Mutating a nanobody against a bacterial F420-dependent oxidoreductase

The target was a bacterial TIGR03668 family PPOX class F420-dependent oxidoreductase.

Target sequence: MRRRAEEAHVARMATVHPRGWAHLVPIVFVLEGGVLYTSVDAKPKRTPELRRIRNIRSNPQVTVLLDHYDEAWEELWWVRLRGPARILEEGEERARAVALLREKYPQYRDMPPQGAVIAVDVEEWRGWAWRSLQ

Starting nanobody, numbered sequentially along the chain: QVQLQESGGGLVQPGGSLRLSCAASGSDISSFIMGWYRQAPGKQREQVATINGRGSTNYADSVKGRFTISRDNAKNTVYLQMNSLKPEDTAVYYCNAFLLSTSGTMSESWGQGTQVTVSS

Here is the predicted structure of the unmutated complex.
Amino acid sequence: MRRRAEEAHVARMATVHPRGWAHLVPIVFVLEGGVLYTSVDAKPKRTPELRRIRNIRSNPQVTVLLDHYDEAWEELWWVRLRGPARILEEGEERARAVALLREKYPQYRDMPPQGAVIAVDVEEWRGWAWRSLQ
Amino acid sequence: QVQLQESGGGLVQPGGSLRLSCAASGSDISSFIMGWYRQAPGKQREQVATINGRGSTNYADSVKGRFTISRDNAKNTVYLQMNSLKPEDTAVYYCNAFLLSTSGTMSESWGQGTQVTVSS
């Protein structure tokens, strides 16, 4: 069965701590050309978001989960994306990702993302939907 | 709607080489994640190699160093160069096209497959 992800506003990103712990945080994101983009907010310099950059530099493998919960369980689904991440601090790819993020999230239109952009090159995916079990 | 047609399979001796081609039609594949998968009798289909729109590649451990995926967007075609073939590589090989759009819509297309047989 073909899997479809509806437009989602929040996903969960997992990165690997050098000691082997999963680091898992919510993200806002955009998708283009097989790449997932999310920004790192530079303002809270001592926050868990800087941990993502450190983890990616140590191990670039990233997992992203998009999901939908509904009290009508027949509407449940999730999609898991995996691939290596790149850190974009400047350049054309970063600028394009920021433009896409500002288009999707009105909150970024007045205050564009100031920090690095994480780019995940999606290499594998897996989906599940409650209805496809029927 | 992307249509995929594989070619280049056949019978080859261990240590030999083959080049598979996947010709796409109906859409430009330059933004797609393209891939090769294989299924041996009695086994589940497994990922062999993928290449995204930026040219980033990934390989199954069992084929690293022996297989090379490439794309020619001008010809709307993806290739799998298979060197140093082993009997364990015997399978039907399938081309896959996966689109991950800005809106989050995902679509997937499969070819019909081409048989590769490695036998002395």
């Amino acid at each position: 069965m073909r899997r479809r992800a509806e437009e989602a506003h929040v996903a969960r990103m997992a990165t690997v701590h050098p000691r082997g712990w999963a680091h898992l945080v919510p993200i806002v994101f955009v998708l283009e050309g097989g790449v997932l983009y999310t920004s790192v907010d530079a303002k809270p310099k001592r926050t868990p978001e800087l941990r993502r950059i450190r983890n990616i530099r140590s191990n670039p493998q990233v997992t992203v989960l998009l999901d939908h919960y509904d009290e009508a369980w027949e509407e449940l689904w999730w999609v898991r994306l995996r691939g290596p991440a790149r850190i974009l601090e400047e350049g054309e790819e970063r600028a394009r990702a920021v433009a896409l993020l500002r288009e999707k999230y009105p909150q970024y239109r007045d205050m564009p993302p100031q920090g690095a952009v994480i780019a995940v090159d999606v290499e594998e995916w897996r989906g599940w939907a409650w209805r496809s079990l029927q | 709607q992307v249509q995929l047609q594989e070619s280049g399979g056949g019978l080859v001796q261990p240590g030999g080489s083959l080049r598979l081609s996947c010709a796409a039609s109906g859409s430009d594949i330059s933004s797609f994640i393209m891939g090769w998968y294989r299924q041996a009798p009695g086994k589940q289909r497994e990922q062999v190699a993928t290449i995204n729109g930026r040219g980033s590649t990934n390989y199954a451990d069992s084929v690293k160093g022996r297989f090379t995926i490439s794309r020619d967007n001008a010809k709307n075609t993806v290739y799998l160069q298979m060197n140093s073939l082993k009997p364990e590589d015997t399978a039907v090989y399938y081309c896959n096209a996966f689109l991950l759009s800005t809106s989050g819509t995902m679509s997937e297309s499969w070819g019909q497959g081409t048989q590769v047989t490695v036998s002395s």

All structures and outcomes here came from computation, and none from experiment.

Trial 1. We begin with Phe98Leu/Ser103Phe/Ser107Tyr/Glu108Gln, all in the nanobody's CDR3, which was predicted to weaken binding. In the starting design, Phe98 and Glu108 both lay against Trp125, on a strand of the target, while Ser103 and Ser107 only grazed the target's Glu6 and Arg2, respectively. The variant could not be placed reliably on the target, so there were no new contacts to read. Disturbing the packing around Trp125 may have mattered, but with four simultaneous mutations none could be singled out. The starting design remained the parent sequence.

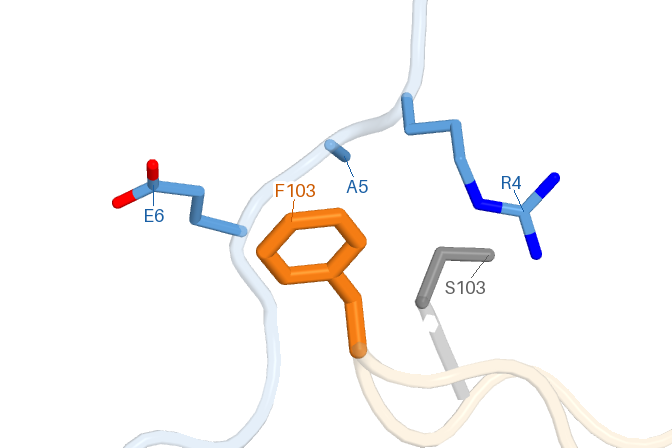
Ser103Phe is shown with target Arg4, Ala5 and Glu6, with the old side chain in gray, the new one in orange and the target's residues in blue. Only one of the repeated predictions is pictured each time, with dashes for its possible hydrogen bonds; the description keeps to bonds found in a majority of the models.

Trial 2. With Ser56Arg, in CDR2, predicted binding was stronger. The serine had simply rested against target Asp121. Arginine kept that contact, added a salt bridge to the same aspartate and reached far enough to pack against target Arg86. That put like charges close together, and the binder's Asn52 lost its hydrogen bond to Asp121, but the new charge pairing and packing apparently outweighed those costs. Elsewhere, the binder's Ile33 came to rest on target Trp125. Arg56 entered the parent sequence.

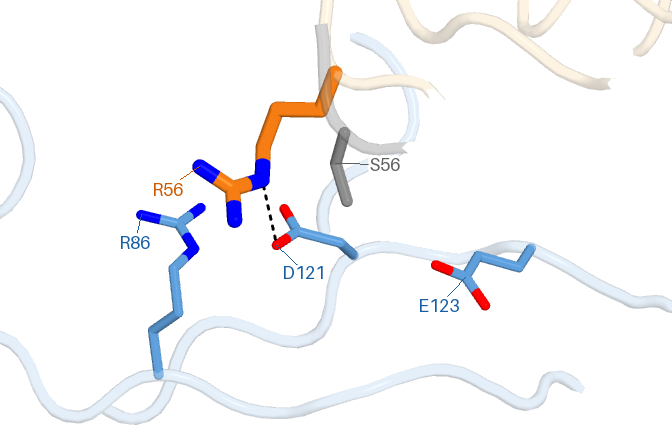
Ser56Arg is shown with target Arg86, Asp121 and Glu123.

Trial 3. Gly104Trp, in CDR3, was predicted to destabilize the complex severely. The glycine had made only glancing contact with target Arg3 and Ala5, and the tryptophan variant yielded no trustworthy bound structure. Glycine takes up little room and permits backbone angles that other residues disfavor, so the loop may have needed either its small size or its freedom to turn. Gly104 was kept.

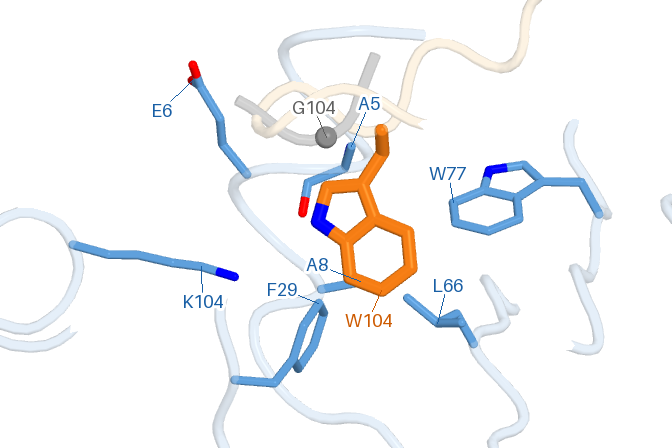
Gly104Trp appears with target residues including Ala5, Phe29, Leu66 and Trp77.

Trial 4. Next came Phe98Val in CDR3, which was predicted to strengthen binding. Phenylalanine had touched target Leu81 and Trp125; the smaller valine kept only Trp125, and the nanobody shifted on the target. In the new arrangement, the binder's Leu100 and Met106 also met Trp125, and its Arg54 gained a salt bridge to target Glu92. In exchange, binder Gln47 and Thr102 lost hydrogen bonds to the backbones of target Glu123 and Leu31, respectively, and binder Thr105 left target Arg2. One reading is that removing the ring let neighboring hydrophobic side chains settle around the tryptophan. Val98 was carried forward.

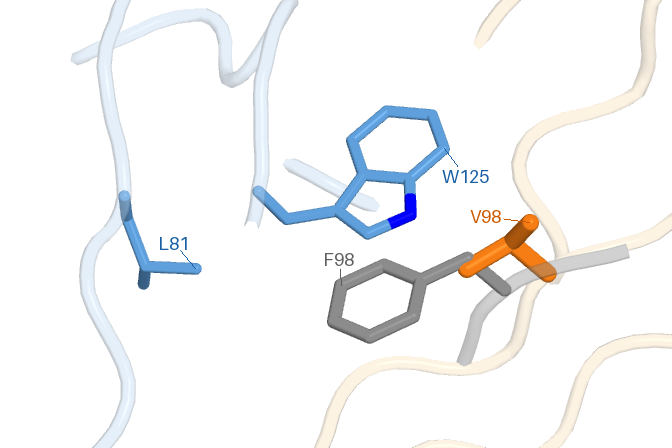
Phe98Val is drawn with target Leu81 and Trp125.

Trial 5. Gly53Tyr/Val98Leu/Ser103Leu/Glu108Trp, spanning CDR2 and CDR3, made predicted binding much weaker. In the parent sequence, Gly53 formed a main-chain hydrogen bond with target Gly33. Val98 sat against target Trp125, which Glu108 just brushed, and Ser103 lay against target Glu7. Every replacement added bulk, and no dependable binding mode emerged. Crowding at the close backbone contact or around Trp125 was a plausible cause, although this trial could not separate the possibilities. All four mutations were dropped.

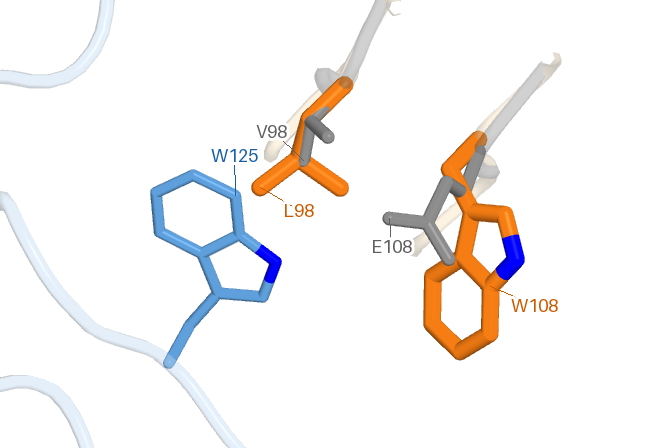
Glu108Trp and Val98Leu are shown by target Trp125, with the variant superimposed on the earlier design's pose.

Trial 6. Ser103Lys, in CDR3, left predicted binding essentially unchanged. Serine had packed against target Glu7, and lysine did likewise. You might expect a positive side chain beside a glutamate to form a salt bridge, but none appeared in the model. Opposite charges often gain little from mere proximity when water can surround them both. The parent sequence retained Ser103.

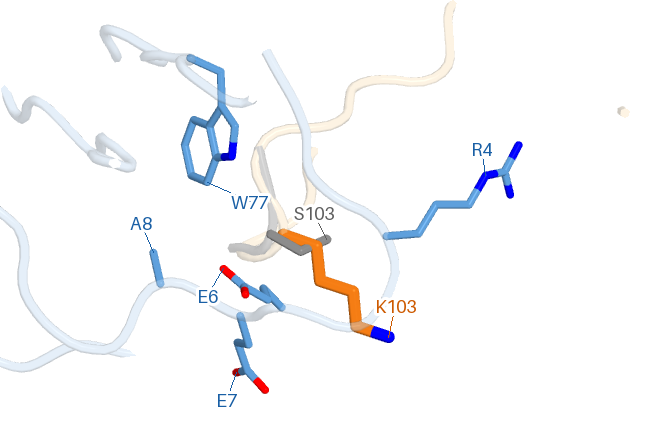
Ser103Lys is shown with target Arg4, Glu6, Glu7, Ala8 and Trp77.

Trial 7. Over in CDR1, Ser31Asn was predicted to stabilize the complex. The serine had skimmed Gly33 and Gly34, in a loop of the target. Asparagine, a little longer and still polar, extended that light contact to target Glu32. So small a difference did not really explain the gain. Asn31 joined Arg56 and Val98 in the parent sequence.

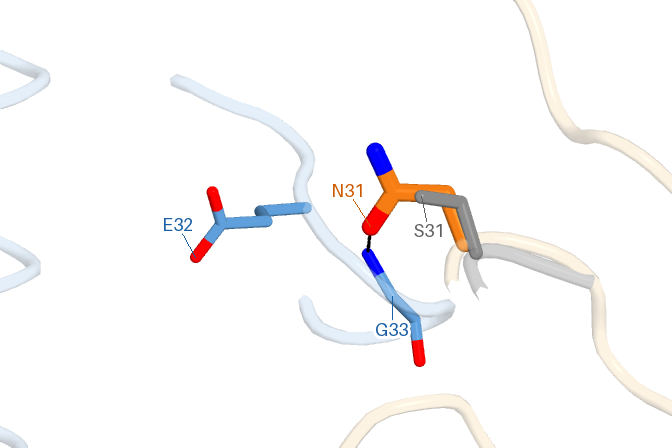
Ser31Asn appears with target Glu32 and Gly33.

Trial 8. The same exchange in CDR3, Ser101Asn, made no appreciable difference to predicted binding. Serine had been in faint contact with target Leu31 and Leu66, and asparagine was in faint contact with Leu31 alone. Neither polar side chain engaged these hydrophobic residues closely, so presumably little was at stake. The parent sequence stayed as it was.

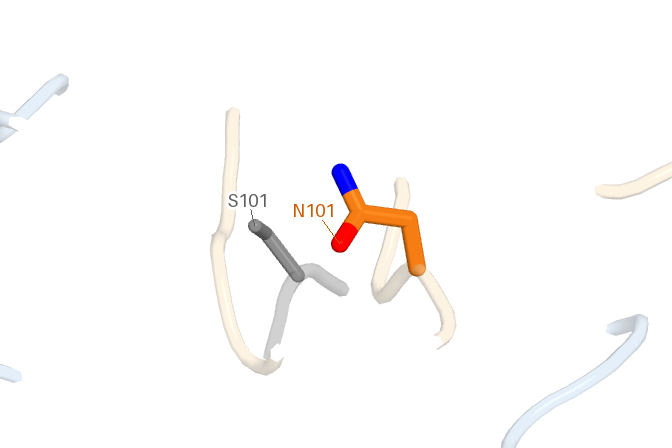
Ser101Asn is shown alone, with no target residue near enough to be drawn.

Trial 9. For Gly53Ser/Arg54Gly/Val98Asn/Ser103Pro, predicted binding was far weaker. In CDR2, Gly53 had supplied the backbone hydrogen bond to target Gly33, and Arg54 had paired with target Glu92 and Glu93. In CDR3, Val98 had leaned on target Trp125, while Ser103 made only marginal contacts. The variant's placement was too uncertain to interpret. Chemically, it added a side chain at a close approach, removed a positive charge, made a hydrophobic position polar and restricted the loop's backbone. Any of these could have contributed, and none was kept.

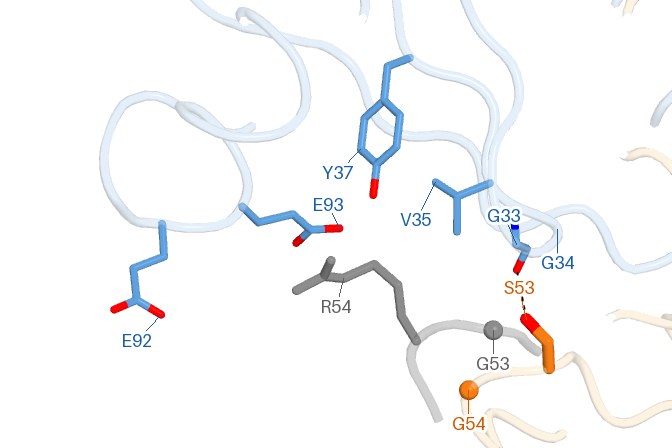
Arg54Gly and Gly53Ser are drawn with target residues including Gly33, Val35, Glu92 and Glu93.

Trial 10. Arg54Tyr, in CDR2, was predicted to weaken binding. Arginine had lain along target Val35 and Glu93 and formed salt bridges with the helical residues Glu92 and Glu93. Tyrosine still reached Val35, packed against target Glu32, Gly33 and Arg96, and hydrogen-bonded to Glu32 and Arg96. The CDR3 backbone even gained hydrogen bonds to the target. These additions seemingly could not replace a positive charge facing the acidic patch, a reminder that new contacts need not add up to an improvement. Arg54 stayed.

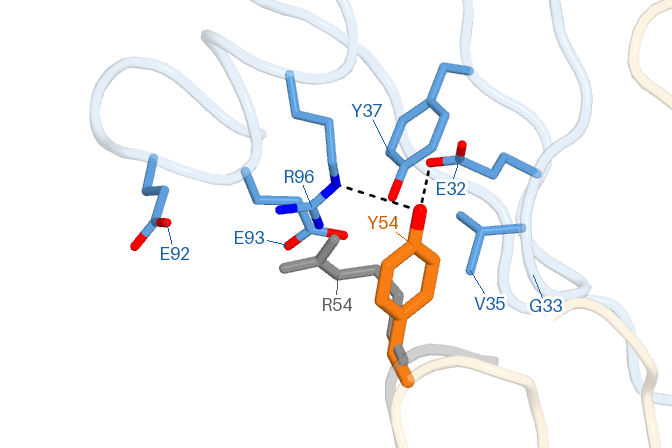
Arg54Tyr is shown with target residues including Glu32, Val35, Glu92, Glu93 and Arg96.

Trial 11. One position earlier, Gly53Thr was predicted to destabilize the complex greatly. The glycine's backbone had been hydrogen-bonded to that of target Gly33; with threonine, no credible docked arrangement was found. Threonine has the same backbone bonding groups, so its branched side chain probably obstructed the approach or altered the shape of CDR2. This matched the large losses in trials 5 and 9, which also replaced Gly53, without proving their cause. The glycine was retained.

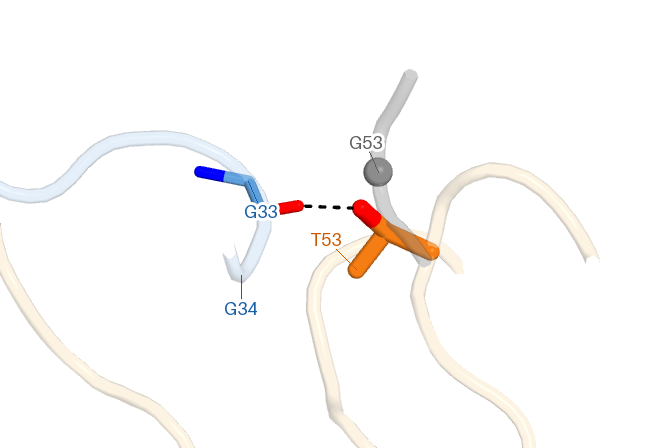
Gly53Thr appears with target Gly33 and Gly34.

Trial 12. Arg54Gly, now on its own, gave weaker predicted binding. The salt bridges to target Glu92 and Glu93 and the packing against Val35 vanished, leaving a slight touch on target Gly33. The binder's Arg56 also lost its packing against target Asp121. Since both tyrosine and glycine fell short here, arginine's charge was likely what counted. The loss was smaller than in trial 9, suggesting that the other mutations there had done additional harm. The parent sequence was unchanged.

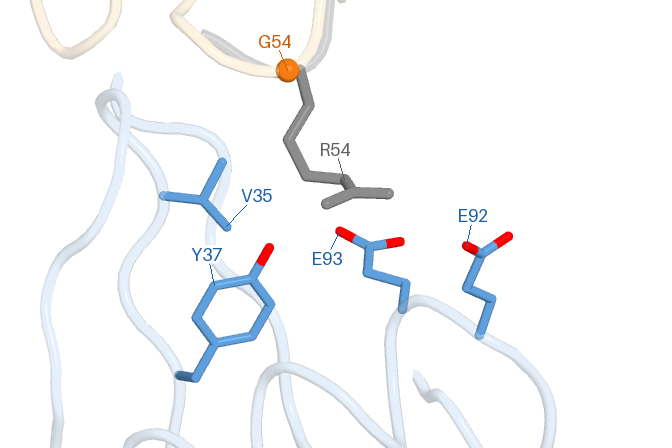
Arg54Gly is drawn with target Val35, Tyr37, Glu92 and Glu93.

Trial 13. Back in CDR3, Ser101Asn/Thr102Ser/Met106Trp/Ser107Glu was predicted to strengthen binding. Methionine had packed only against target Trp125, whereas tryptophan spread across the strand residues Val79, Trp125, Arg126 and Gly127. Ser102 stayed against target Leu31 but gave up threonine's packing with Phe29 and Leu66 and its hydrogen bonds to Glu7 and Ala8. Asn101 scarcely met the target, and position 107 had no lasting contact before or after. In CDR2, Asn52 regained its hydrogen bond to target Asp121. The broad indole ring offered an attractive explanation, and Ser101Asn alone had been neutral, but Met106Trp was never isolated, so the gain belonged to the set. All four entered the parent sequence.

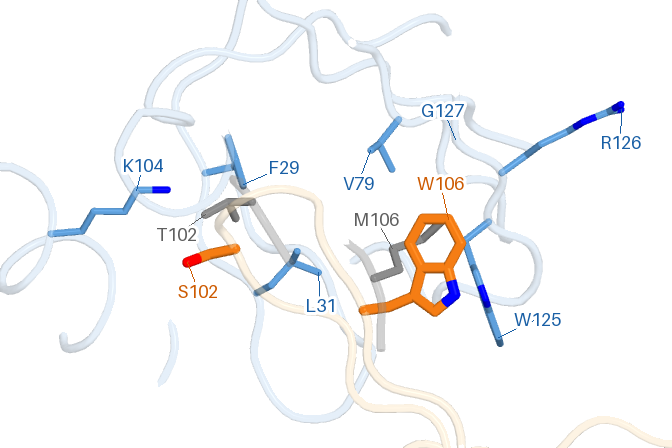
Thr102Ser and Met106Trp are shown with target residues including Phe29, Leu31, Val79, Trp125, Arg126 and Gly127.

Trial 14. With Asn58His, in CDR2, predicted binding stayed about level. Both side chains rested against target Glu123, so histidine seemed to be just another polar residue doing the same job. The binder's Ser102 picked up a hydrogen bond to target Glu7, with no evident benefit. Asn58 remained.

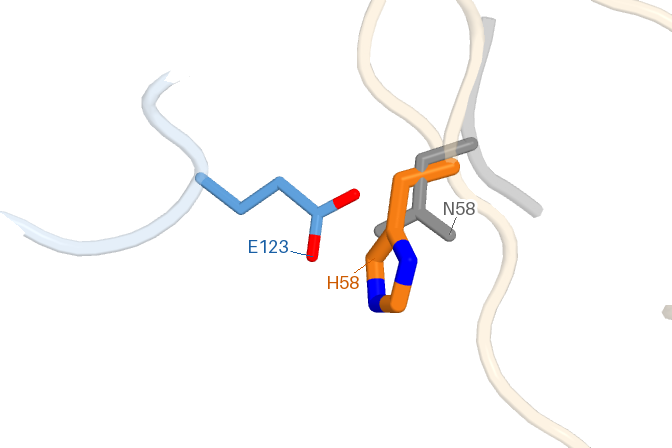
Asn58His appears with target Glu123.

Trial 15. Ser103Leu, in CDR3, was predicted to leave the complex about as stable as before. Serine had lightly touched target Arg4, Glu6, Ala8 and Trp77, whereas leucine settled against Glu7. A charged neighbor probably offered little reward to a hydrophobic side chain. Together with the neutral result for lysine in trial 6, this pointed to a fairly tolerant position. The mutation was not adopted.

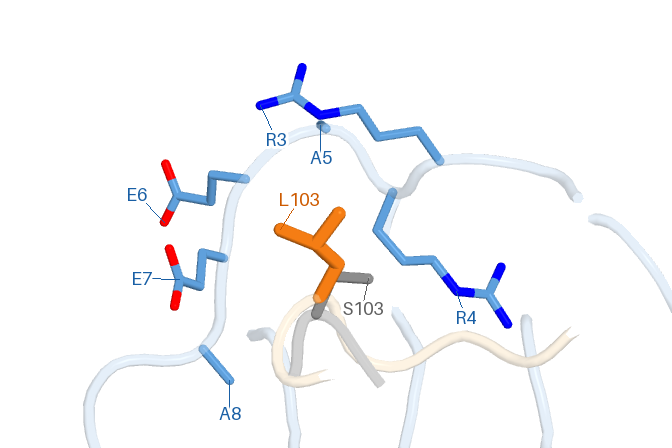
Ser103Leu is drawn with the target segment from Arg3 to Ala8, including Glu7.

The best design overall came from trial 13. It carried Ser31Asn/Ser56Arg/Phe98Val/Ser101Asn/Thr102Ser/Met106Trp/Ser107Glu, its interface was modelled with confidence, and its predicted binding was far stronger than that of the starting nanobody.

Final sequence: QVQLQESGGGLVQPGGSLRLSCAASGSDISNFIMGWYRQAPGKQREQVATINGRGRTNYADSVKGRFTISRDNAKNTVYLQMNSLKPEDTAVYYCNAVLLNSSGTWEESWGQGTQVTVSS

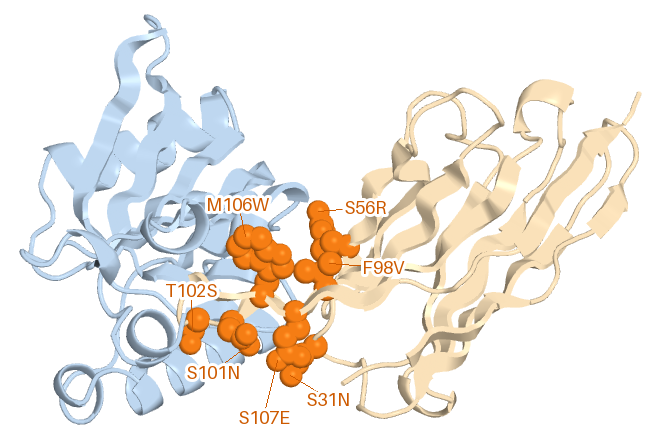
The whole final complex is shown with the target in pale blue, the binder in pale orange and the side chains that differ from the start as orange spheres.

So what did this target want from a binder? In CDR2, the predictions favored long, positive side chains facing acidic ones: Arg54 for target Glu92 and Glu93, and Arg56 for target Asp121, which also accepted a hydrogen bond from binder Asn52. They favored glycine at position 53, backbone to backbone with target Gly33, and asparagine at position 31 beside the same target loop.

Around target Trp125, the predictions favored a hydrophobic cluster of binder Ile33, Val98, Leu100 and Trp106, with compact valine preferred to phenylalanine at 98. The large aromatic at 106 was supported only as part of a combination, and positions 33 and 100 were never varied. Single substitutions at binder positions 58, 101 and 103 made little difference. The changes to avoid, according to these predictions, were replacing Gly53, putting a bulky residue in place of Gly104 and removing the charge of Arg54.